# Design review: a helical minibinder against an HCP-like protein

The target is an HCP-like protein from the fungus Gigaspora margarita, and the chain shown may be one domain of it. The binder covers a helical surface where a greasy, partly aromatic strip is bordered by charged side chains of both signs. Every structure and every binding effect described here is computed, not measured.

Target sequence: MSSDKELCILGWKYQFGIDVEKDLEKAFDFYKQAADLGDAEGMFQIAEFYHLGIHVKKDRNKAFECFQKSASTGFEMGIS

Starting binder, 83 residues: LSLMRRVSRSVLREITANLRRAGSDQGAAAEAKKDGYELVRRQGFSEYDAMRVVAVPHVYVRAAGGGDDEEEEEAIIAALAAQ

A model of the two together, with the target as the first chain:
Amino acid sequence: MSSDKELCILGWKYQFGIDVEKDLEKAFDFYKQAADLGDAEGMFQIAEFYHLGIHVKKDRNKAFECFQKSASTGFEMGIS
Amino acid sequence: LSLMRRVSRSVLREITANLRRAGSDQGAAAEAKKDGYELVRRQGFSEYDAMRVVAVPHVYVRAAGGGDDEEEEEAIIAALAAQ
Repeated sequence: MSSDKELCILGWKYQFGIDVEKDLEKAFDFYKQAADLGDAEGMFQIAEFYHLGIHVKKDRNKAFECFQKSASTGFEMGIS
Repeated sequence: LSLMRRVSRSVLREITANLRRAGSDQGAAAEAKKDGYELVRRQGFSEYDAMRVVAVPHVYVRAAGGGDDEEEEEAIIAALAAQ
């Protein structure tokens, strides 16, 4: 498994407390590390945090930019 | 086949319905995503793929306004299945 995908999985586990104690700051940091490696899923999750104001101040413009970057990076769900 | 086409329609419907029921309640939405992740994992998908399957229905639910209109819900499920 590539390191960017492992980082996304860690982000997910900390976000929802799967096998670890829930920690939104760690979740955001892991997703950010994955996004910095070019992982479209990591970019999508960062966008979700800005969209909903999870751990960070809600910012719809930042969320939109991150969603678009995720789609242009090859997110397979038909957004791109 | 795209990831979403490999997931059973009943699982996609359940995930979508739970997210619509959660609305803007972040705690309920998180629980719905966690439950959806478990459902997809039980279909044999990897952790990474299960995470991805859960992410997209929430986007469509928010675009639809988070209502409980059955016609709107079926439109969301059809859009997911068409991917």

The greasy strip is formed by the target's C8, I9, W12, F16, I18, F44 and M77. Around it sit the target's K5 and K13, which are basic, and D39, E41, E48 and E76, which are acidic. The binder meets this surface mostly with helices 2 and 3. On helix 2, A30, K33 and Y37 lay along W12, F16 and I18. On helix 3, Y48, M51, V54, A55, V56 and V59 covered the rest of the strip, while E47 paired with K13, R52 with E76 and R62 with E48.

## 1. Y48D/R52K/V56W

The first step changed three helix 3 residues of the binder: Y48D, R52K and V56W. The combination is computed to be strongly unfavorable, and the starting design remained the working design. Y48 had rested against the target's K5, C8, I9 and E41 and hydrogen-bonded to D39; R52 had paired with E76, and V56 had touched M77. The model could not place any of the three replacements reliably. A likely factor is that aspartate has no aromatic surface to offer C8 and I9.

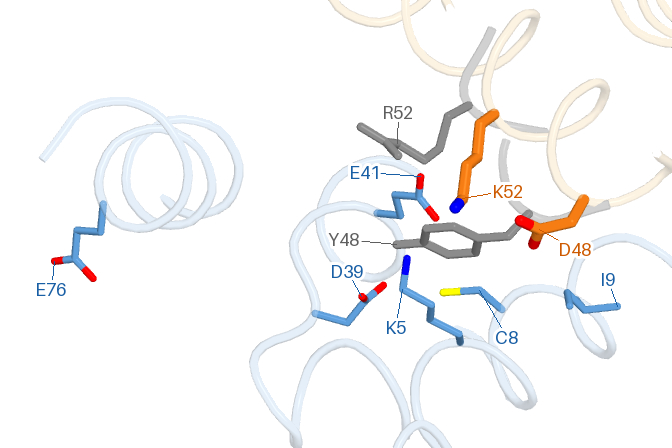
Y48D and R52K near target residues K5, C8, I9, D39, E41 and E76, with the old side chains gray, the new ones orange and the target blue. Here and below, any dashes link polar atoms that lie close in one sampled model; the description keeps to bonds found in a majority of the models.

## 2. Y37V/A55H/R62Y

Next came Y37V on helix 2, with A55H and R62Y on helix 3. This variant is expected to be a far weaker binder, so nothing was carried forward. Y37 had covered the target's W12 and I18, A55 had sat against F44, and R62 had formed a salt bridge with E48 and a hydrogen bond to H51. None of the new side chains received a dependable position. The loss of positive charge opposite E48 probably contributed, though the three substitutions cannot be separated.

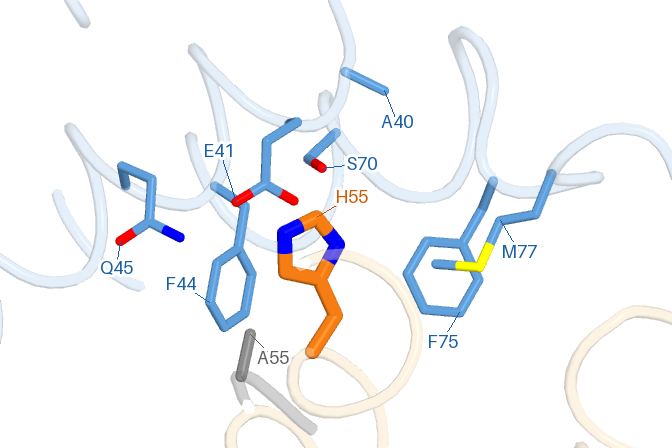
A55H near target residues A40, E41, F44, Q45, S70, F75 and M77.

## 3. L3Y/E47R

This step paired L3Y, in the binder's N-terminal loop, with E47R on helix 3. It is strongly disfavored by the calculation, and the working design did not change. L3 had no steady contact with the target, whereas E47 lay against I9 and formed a salt bridge with K13. Neither new residue was placed with confidence. Arginine at 47 would set like charge against K13, which plausibly accounts for much of the loss.

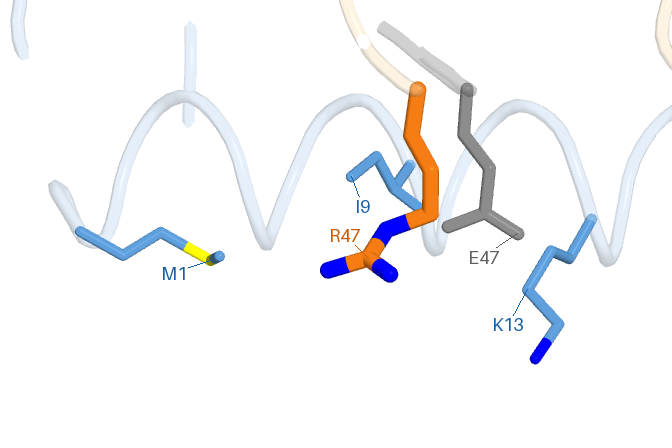
E47R near target residues M1, I9 and K13.

## 4. Y37F/E47A/M51L

Here the substitutions were Y37F on helix 2 and E47A and M51L on helix 3. Together they are computed to be much less favorable than the working design, which was kept. Y37 had covered W12 and I18, E47 had paired with K13, and M51 had rested on the target's C8, W12 and E41. The predicted interface was too uncertain to read at all three positions. Phenylalanine keeps the aromatic ring, so the charge removed by E47A is the easier loss to explain, but the step does not isolate it.

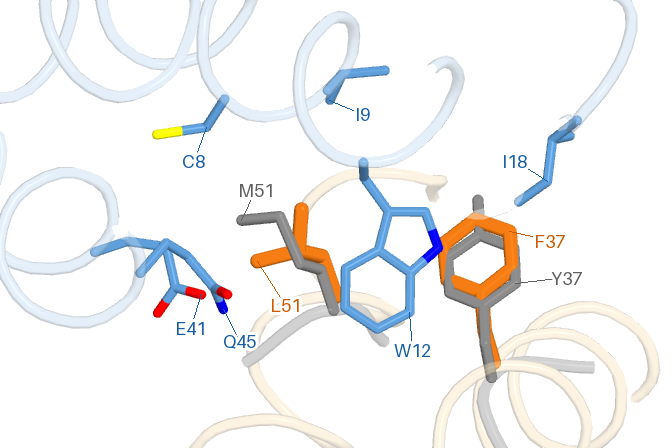
M51L and Y37F near target residues C8, I9, W12, I18, E41 and Q45.

## 5. Y37L/V59I

Two greasy residues were exchanged for other greasy ones: Y37L on helix 2 and V59I on helix 3. The pair is expected to be a far weaker binder, and the working design stood. Y37 had contacted the target's W12 and I18, and V59 had contacted F44. The model gave no trustworthy arrangement for either replacement. Leucine is greasy but not aromatic, which may make it a poorer partner for W12.

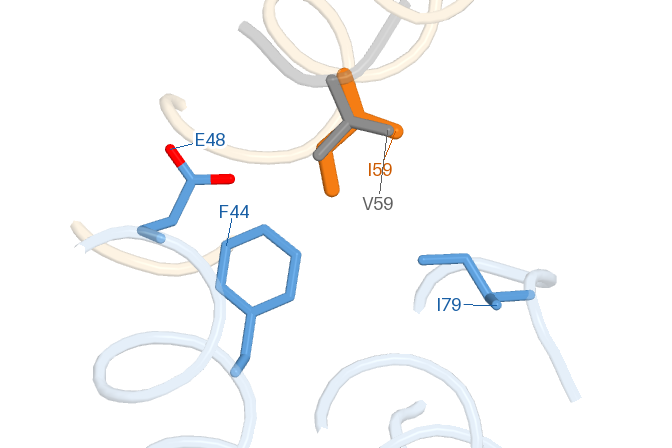
V59I, laid onto the earlier design's pose, near target residues F44, E48 and I79.

## 6. K33M/Y48D/M51R/V53L

This step joined K33M on helix 2 to Y48D, M51R and V53L on helix 3. The calculation disfavored it by a wide margin, and none of it was retained. K33 had lain along W12 and F16, Y48 and M51 had shared C8 and E41, and V53 had no steady contact with the target. All four new side chains were left without a reliable placement. Y48D would bring a negative charge close to the target's D39 and E41, a probable source of repulsion.

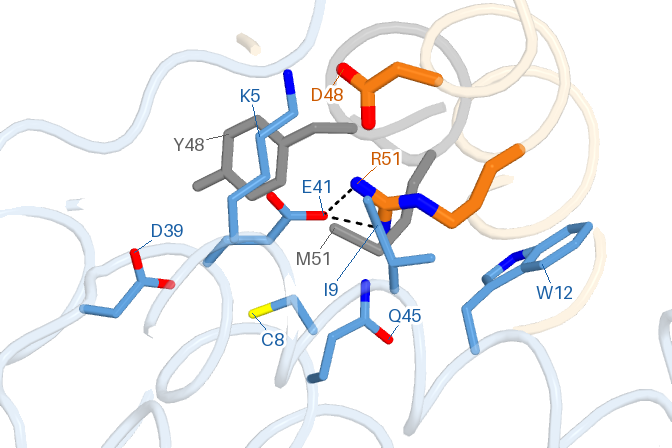
M51R and Y48D near target residues K5, C8, I9, W12, D39, E41 and Q45.

## 7. L3N/Q26D/A30V/V54F

The substitutions were L3N in the N-terminal loop, Q26D and A30V on helix 2, and V54F on helix 3. The set is computed to be strongly unfavorable, leaving the working design as it was. Q26 had hydrogen-bonded to the backbone of the target's L52, A30 had touched F16, and V54 had touched W12; L3 had no steady partner. No replacement could be positioned confidently. The larger ring at 54 may crowd W12, but the other changes could matter as much.

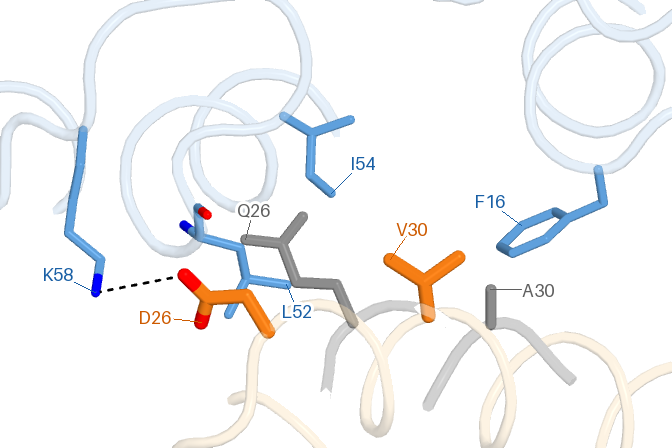
Q26D and A30V near target residues F16, L52, I54 and K58.

## 8. A28L/A30D/K33M/A55T

Four substitutions were made together: A28L, A30D and K33M on helix 2, and A55T on helix 3. The combination is computed to be favorable, and it became the working design. D30 kept the contact with the target's F16 and added a salt bridge with K22. M33 still covered W12 and F16, T55 still touched F44, and L28 met nothing steadily. The pose shifted, giving M51 contact with I9 but costing Q26 its hydrogen bond, V56 its contact with M77 and V59 its contact with F44. The opposite charges of D30 and K22 offer the clearest reason for the gain, without proving which substitution supplied it. K33M had also appeared in step 6, in different company.

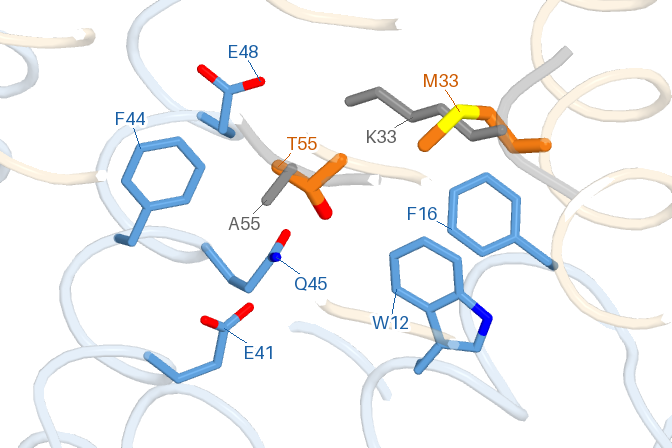
A55T and K33M near target residues W12, F16, E41, F44, Q45 and E48.

## 9. D35L/G67S

This step changed D35L on helix 2 and G67S in the loop after helix 3. The calculation saw essentially no difference, so the working design stayed in place. Neither position had a steady contact with the target before or after. Elsewhere, V59 regained F44 and the binder's D68 paired with the target's R60, while A79 lost F67. Little change is unsurprising for two residues away from the interface.

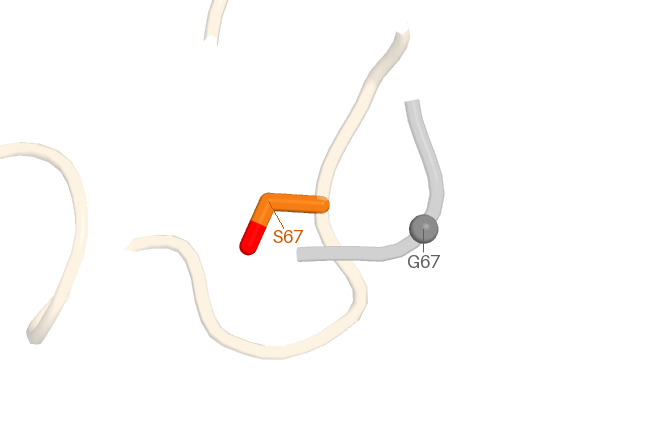
G67S, with no target residue close enough to be drawn.

## 10. K34L/Y37Q/E47D/I76V

The next variant carried K34L and Y37Q on helix 2, E47D on helix 3 and I76V on helix 4. It is expected to be a far weaker binder, and all four substitutions were dropped. L34 gained contact with the target's F16 and I18, and Q37 held W12 through packing and a hydrogen bond but lost I18. D47 lost its salt bridge with K13 and only grazed I9, while V76 kept F67 but lost F44 and H51. R62 also lost its salt bridge with E48. Aspartate has the same charge as glutamate but is shorter, which may explain the broken pairing with K13.

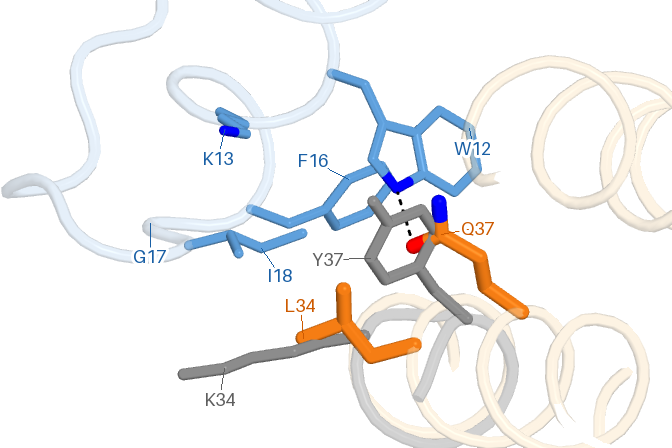
K34L and Y37Q near target residues W12, K13, F16, G17 and I18.

## 11. Y37L/E72L/L80I

Y37L on helix 2 was combined with E72L and L80I on helix 4. The result is disfavored by the calculation, though less severely than the previous step, and the working design was kept. L37 lost the target's W12 and had only a slight touch on I18. L72 gave up a hydrogen bond to H51 but gained greasy contact with F64 and F67, and I80 held F44 as before. M33 also lost W12, and M51 lost C8 and E41. The missing aromatic ring at 37 is a plausible cause, since the extra contacts at 72 did not compensate.

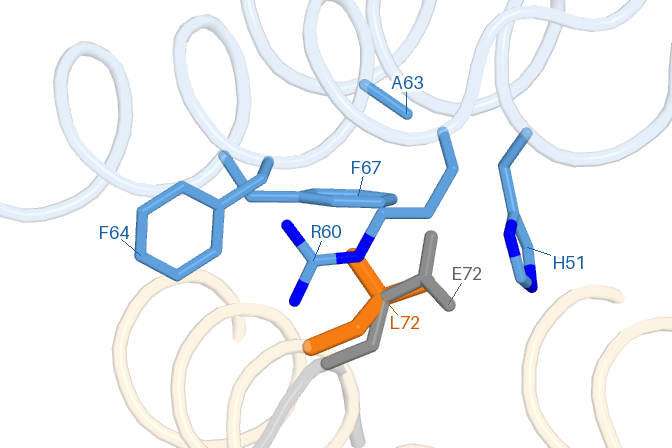
E72L near target residues H51, R60, A63, F64 and F67.

## 12. V59K/R62L/I76Q

This step introduced V59K and R62L on helix 3 and I76Q on helix 4. It is computed to be unfavorable, and the working design was unchanged. K59 rested on the target's F44, which V59 had only grazed. L62 lost both the salt bridge with E48 and the contact with L52, and Q76 lost F44, H51 and F67. The pose shifted, and Y48 came away from C8 and E41. Leucine cannot answer the charge of E48, a likely part of the penalty.

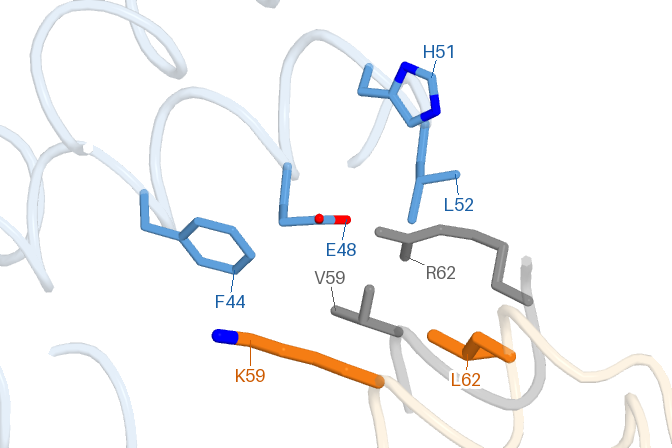
R62L and V59K near target residues F44, E48, H51 and L52.

## 13. A17R/P57T/G66E

The three substitutions were A17R on helix 1, P57T on helix 3 and G66E in the loop after it. This variant is expected to be a stronger binder, and it became the working design. None of the three residues had a steady target contact before or after. The pose nevertheless shifted: R52 formed a salt bridge with the target's E41, T55 hydrogen-bonded to W12, and V56 returned to M77. In exchange, Y48 lost C8, M51 lost I9 and E72 lost H51. The contacts do not show how the substitutions themselves produced the gain.

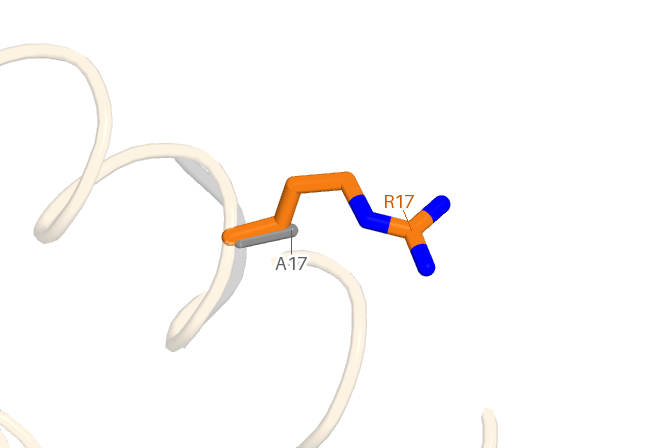
A17R, with no target residue close enough to be drawn.

## 14. Q26E/D30S/R52V/R62W

Q26E and D30S on helix 2 were joined by R52V and R62W on helix 3. The set is strongly disfavored by the calculation, and the working design held. E26 had no steady contact. S30 lost the salt bridge with the target's K22, V52 lost the one with E41, and W62 exchanged its pairing with E48 for contact with H51. V59 also lost M77. Three charged pairs disappeared at once, which probably explains much of the drop.

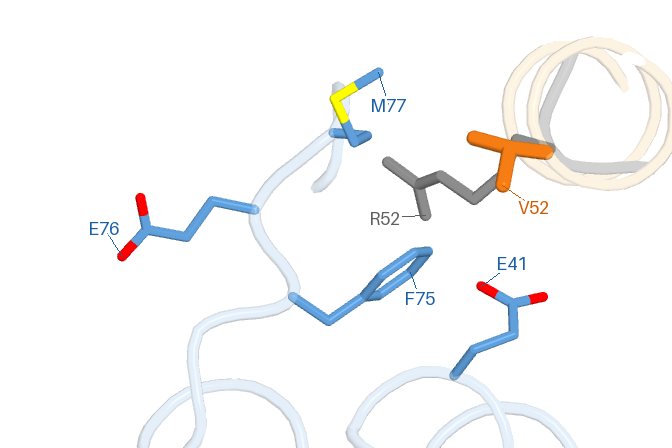
R52V near target residues E41, F75, E76 and M77.

## 15. D30E/Y37R/Y48H/R62P

This step put D30E and Y37R on helix 2, and Y48H and R62P on helix 3. The variant is computed to be far less favorable, and nothing was carried forward. In the working design, D30 paired with K22, Y37 covered W12 and I18, Y48 lay on K5 and I9, and R62 paired with E48. No clear picture of the new contacts emerged. D30E preserves the negative charge, so the loss of the aromatic ring at 37 is a more natural suspect.

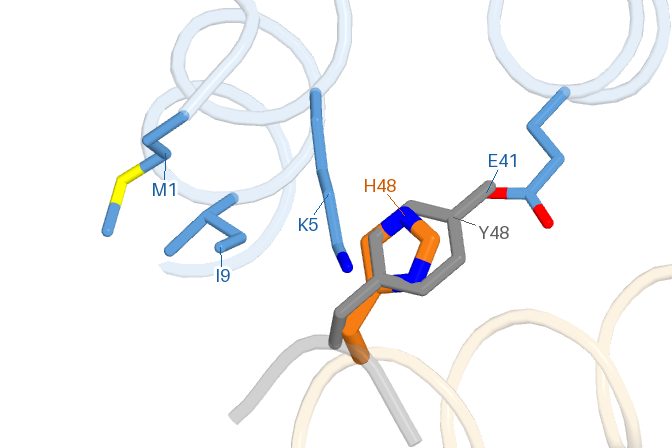
Y48H near target residues M1, K5, I9 and E41.

## 16. Y37Q/R52E/T55V

Y37Q on helix 2 was tried with R52E and T55V on helix 3. The combination is expected to be a far weaker binder, and the working design survived intact. R52 had formed a salt bridge with the target's E41 and touched F75, and T55 had hydrogen-bonded to W12 while resting on F44. The model could not settle any of the three new side chains. Glutamate at 52 would face E41 with like charge, a probable cause of trouble.

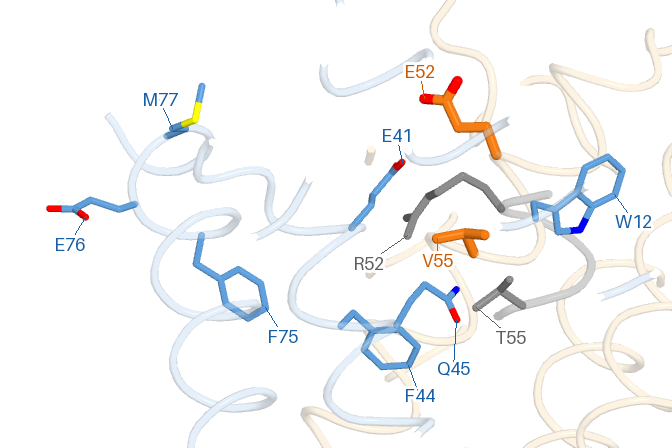
T55V and R52E near target residues W12, E41, F44, Q45, F75, E76 and M77.

## 17. Y37F/V56K

Two substitutions were made: Y37F on helix 2 and V56K on helix 3. The pair is favored by the calculation, and it became the working design. F37 kept the target's W12 and I18, and K56 kept M77. Y48 also regained its hydrogen bond to D39. The aromatic ring at 37 seems to matter more than its hydroxyl, consistent with F37 keeping both contacts. How much each substitution contributed remains unknown.

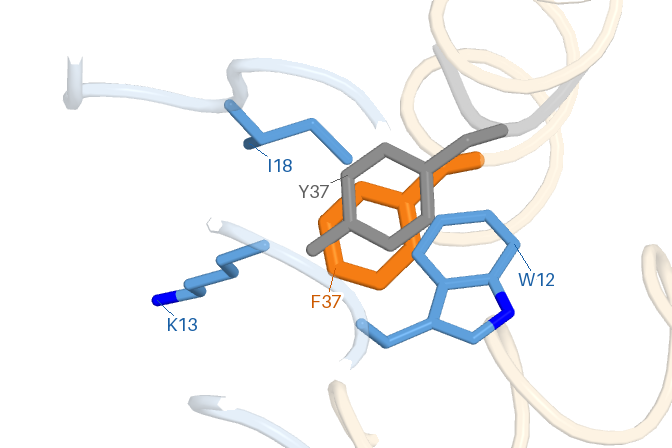
Y37F near target residues W12, K13 and I18.

## 18. R52Q/V59I/Y60K/R62F

Four helix 3 residues were changed: R52Q, V59I, Y60K and R62F. Together they are computed to be strongly unfavorable, and the working design was retained. Q52 hydrogen-bonded to the target's E41, I59 kept F44 but lost M77, and K60, like Y60, met nothing steadily. F62 lost the salt bridge with E48. The pose shifted, Y48 lost D39, and E47 came near the like charge of D19. Losing positive charge at 62 is a reasonable partial explanation.

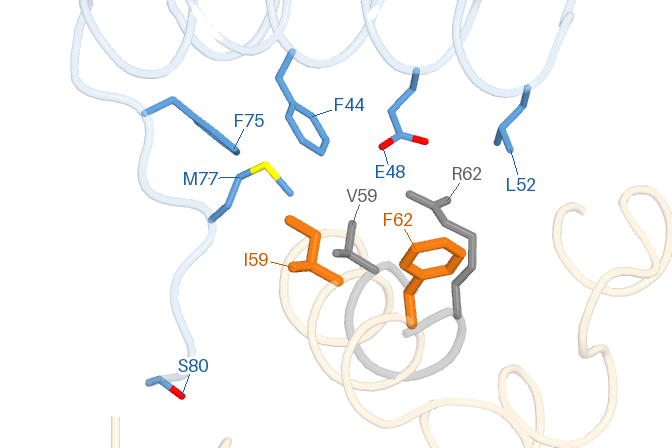
V59I and R62F near target residues F44, E48, L52, F75, M77 and S80.

## The best design

The best design is therefore the one from step 17. It carries A17R, A28L, A30D, K33M, Y37F, A55T, V56K, P57T and G66E, and it is predicted to be a far stronger binder than the starting design.

Final binder: LSLMRRVSRSVLREITRNLRRAGSDQGLADEAMKDGFELVRRQGFSEYDAMRVVTKTHVYVRAAGEGDDEEEEEAIIAALAAQ

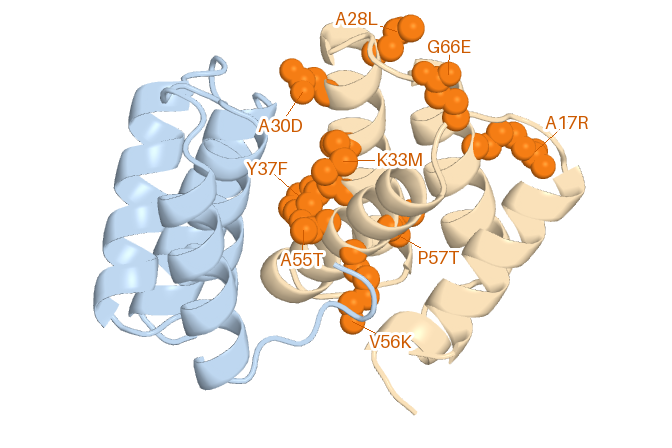
The whole final complex, with the target pale blue, the binder pale orange and the side chains that differ from the start shown as orange spheres.

## What this target wants from a binder

The predictions favor a greasy core with charges matched around it. Facing W12, F16 and I18, binder position 37 does best with an aromatic ring: tyrosine and phenylalanine both appear in favored designs, while valine, leucine, glutamine and arginine appeared only in disfavored ones. Methionine at 33 suits W12 and F16. On helix 3, Y48, M51 and V54 cover K5, C8, I9, W12 and E41, and no replacement tried at those positions was favored. T55 and V59 address F44, and position 56 accepts a lysine beside M77.

At the border, the predictions favor an acid at 30 for K22, glutamate at 47 for K13, and arginine at 62 for E48. Arginine at 52 belongs beside E41; its replacements with lysine, valine, glutamate and glutamine all came in disfavored sets.

What to avoid is like charge against K13, E41 or D39, and the loss of the ring at 37 or the positive charge at 62. These lessons stay provisional, because every step changed several residues and none was tested alone. Step 13 adds a further caution: substitutions away from the interface can accompany a predicted gain that the contacts do not explain.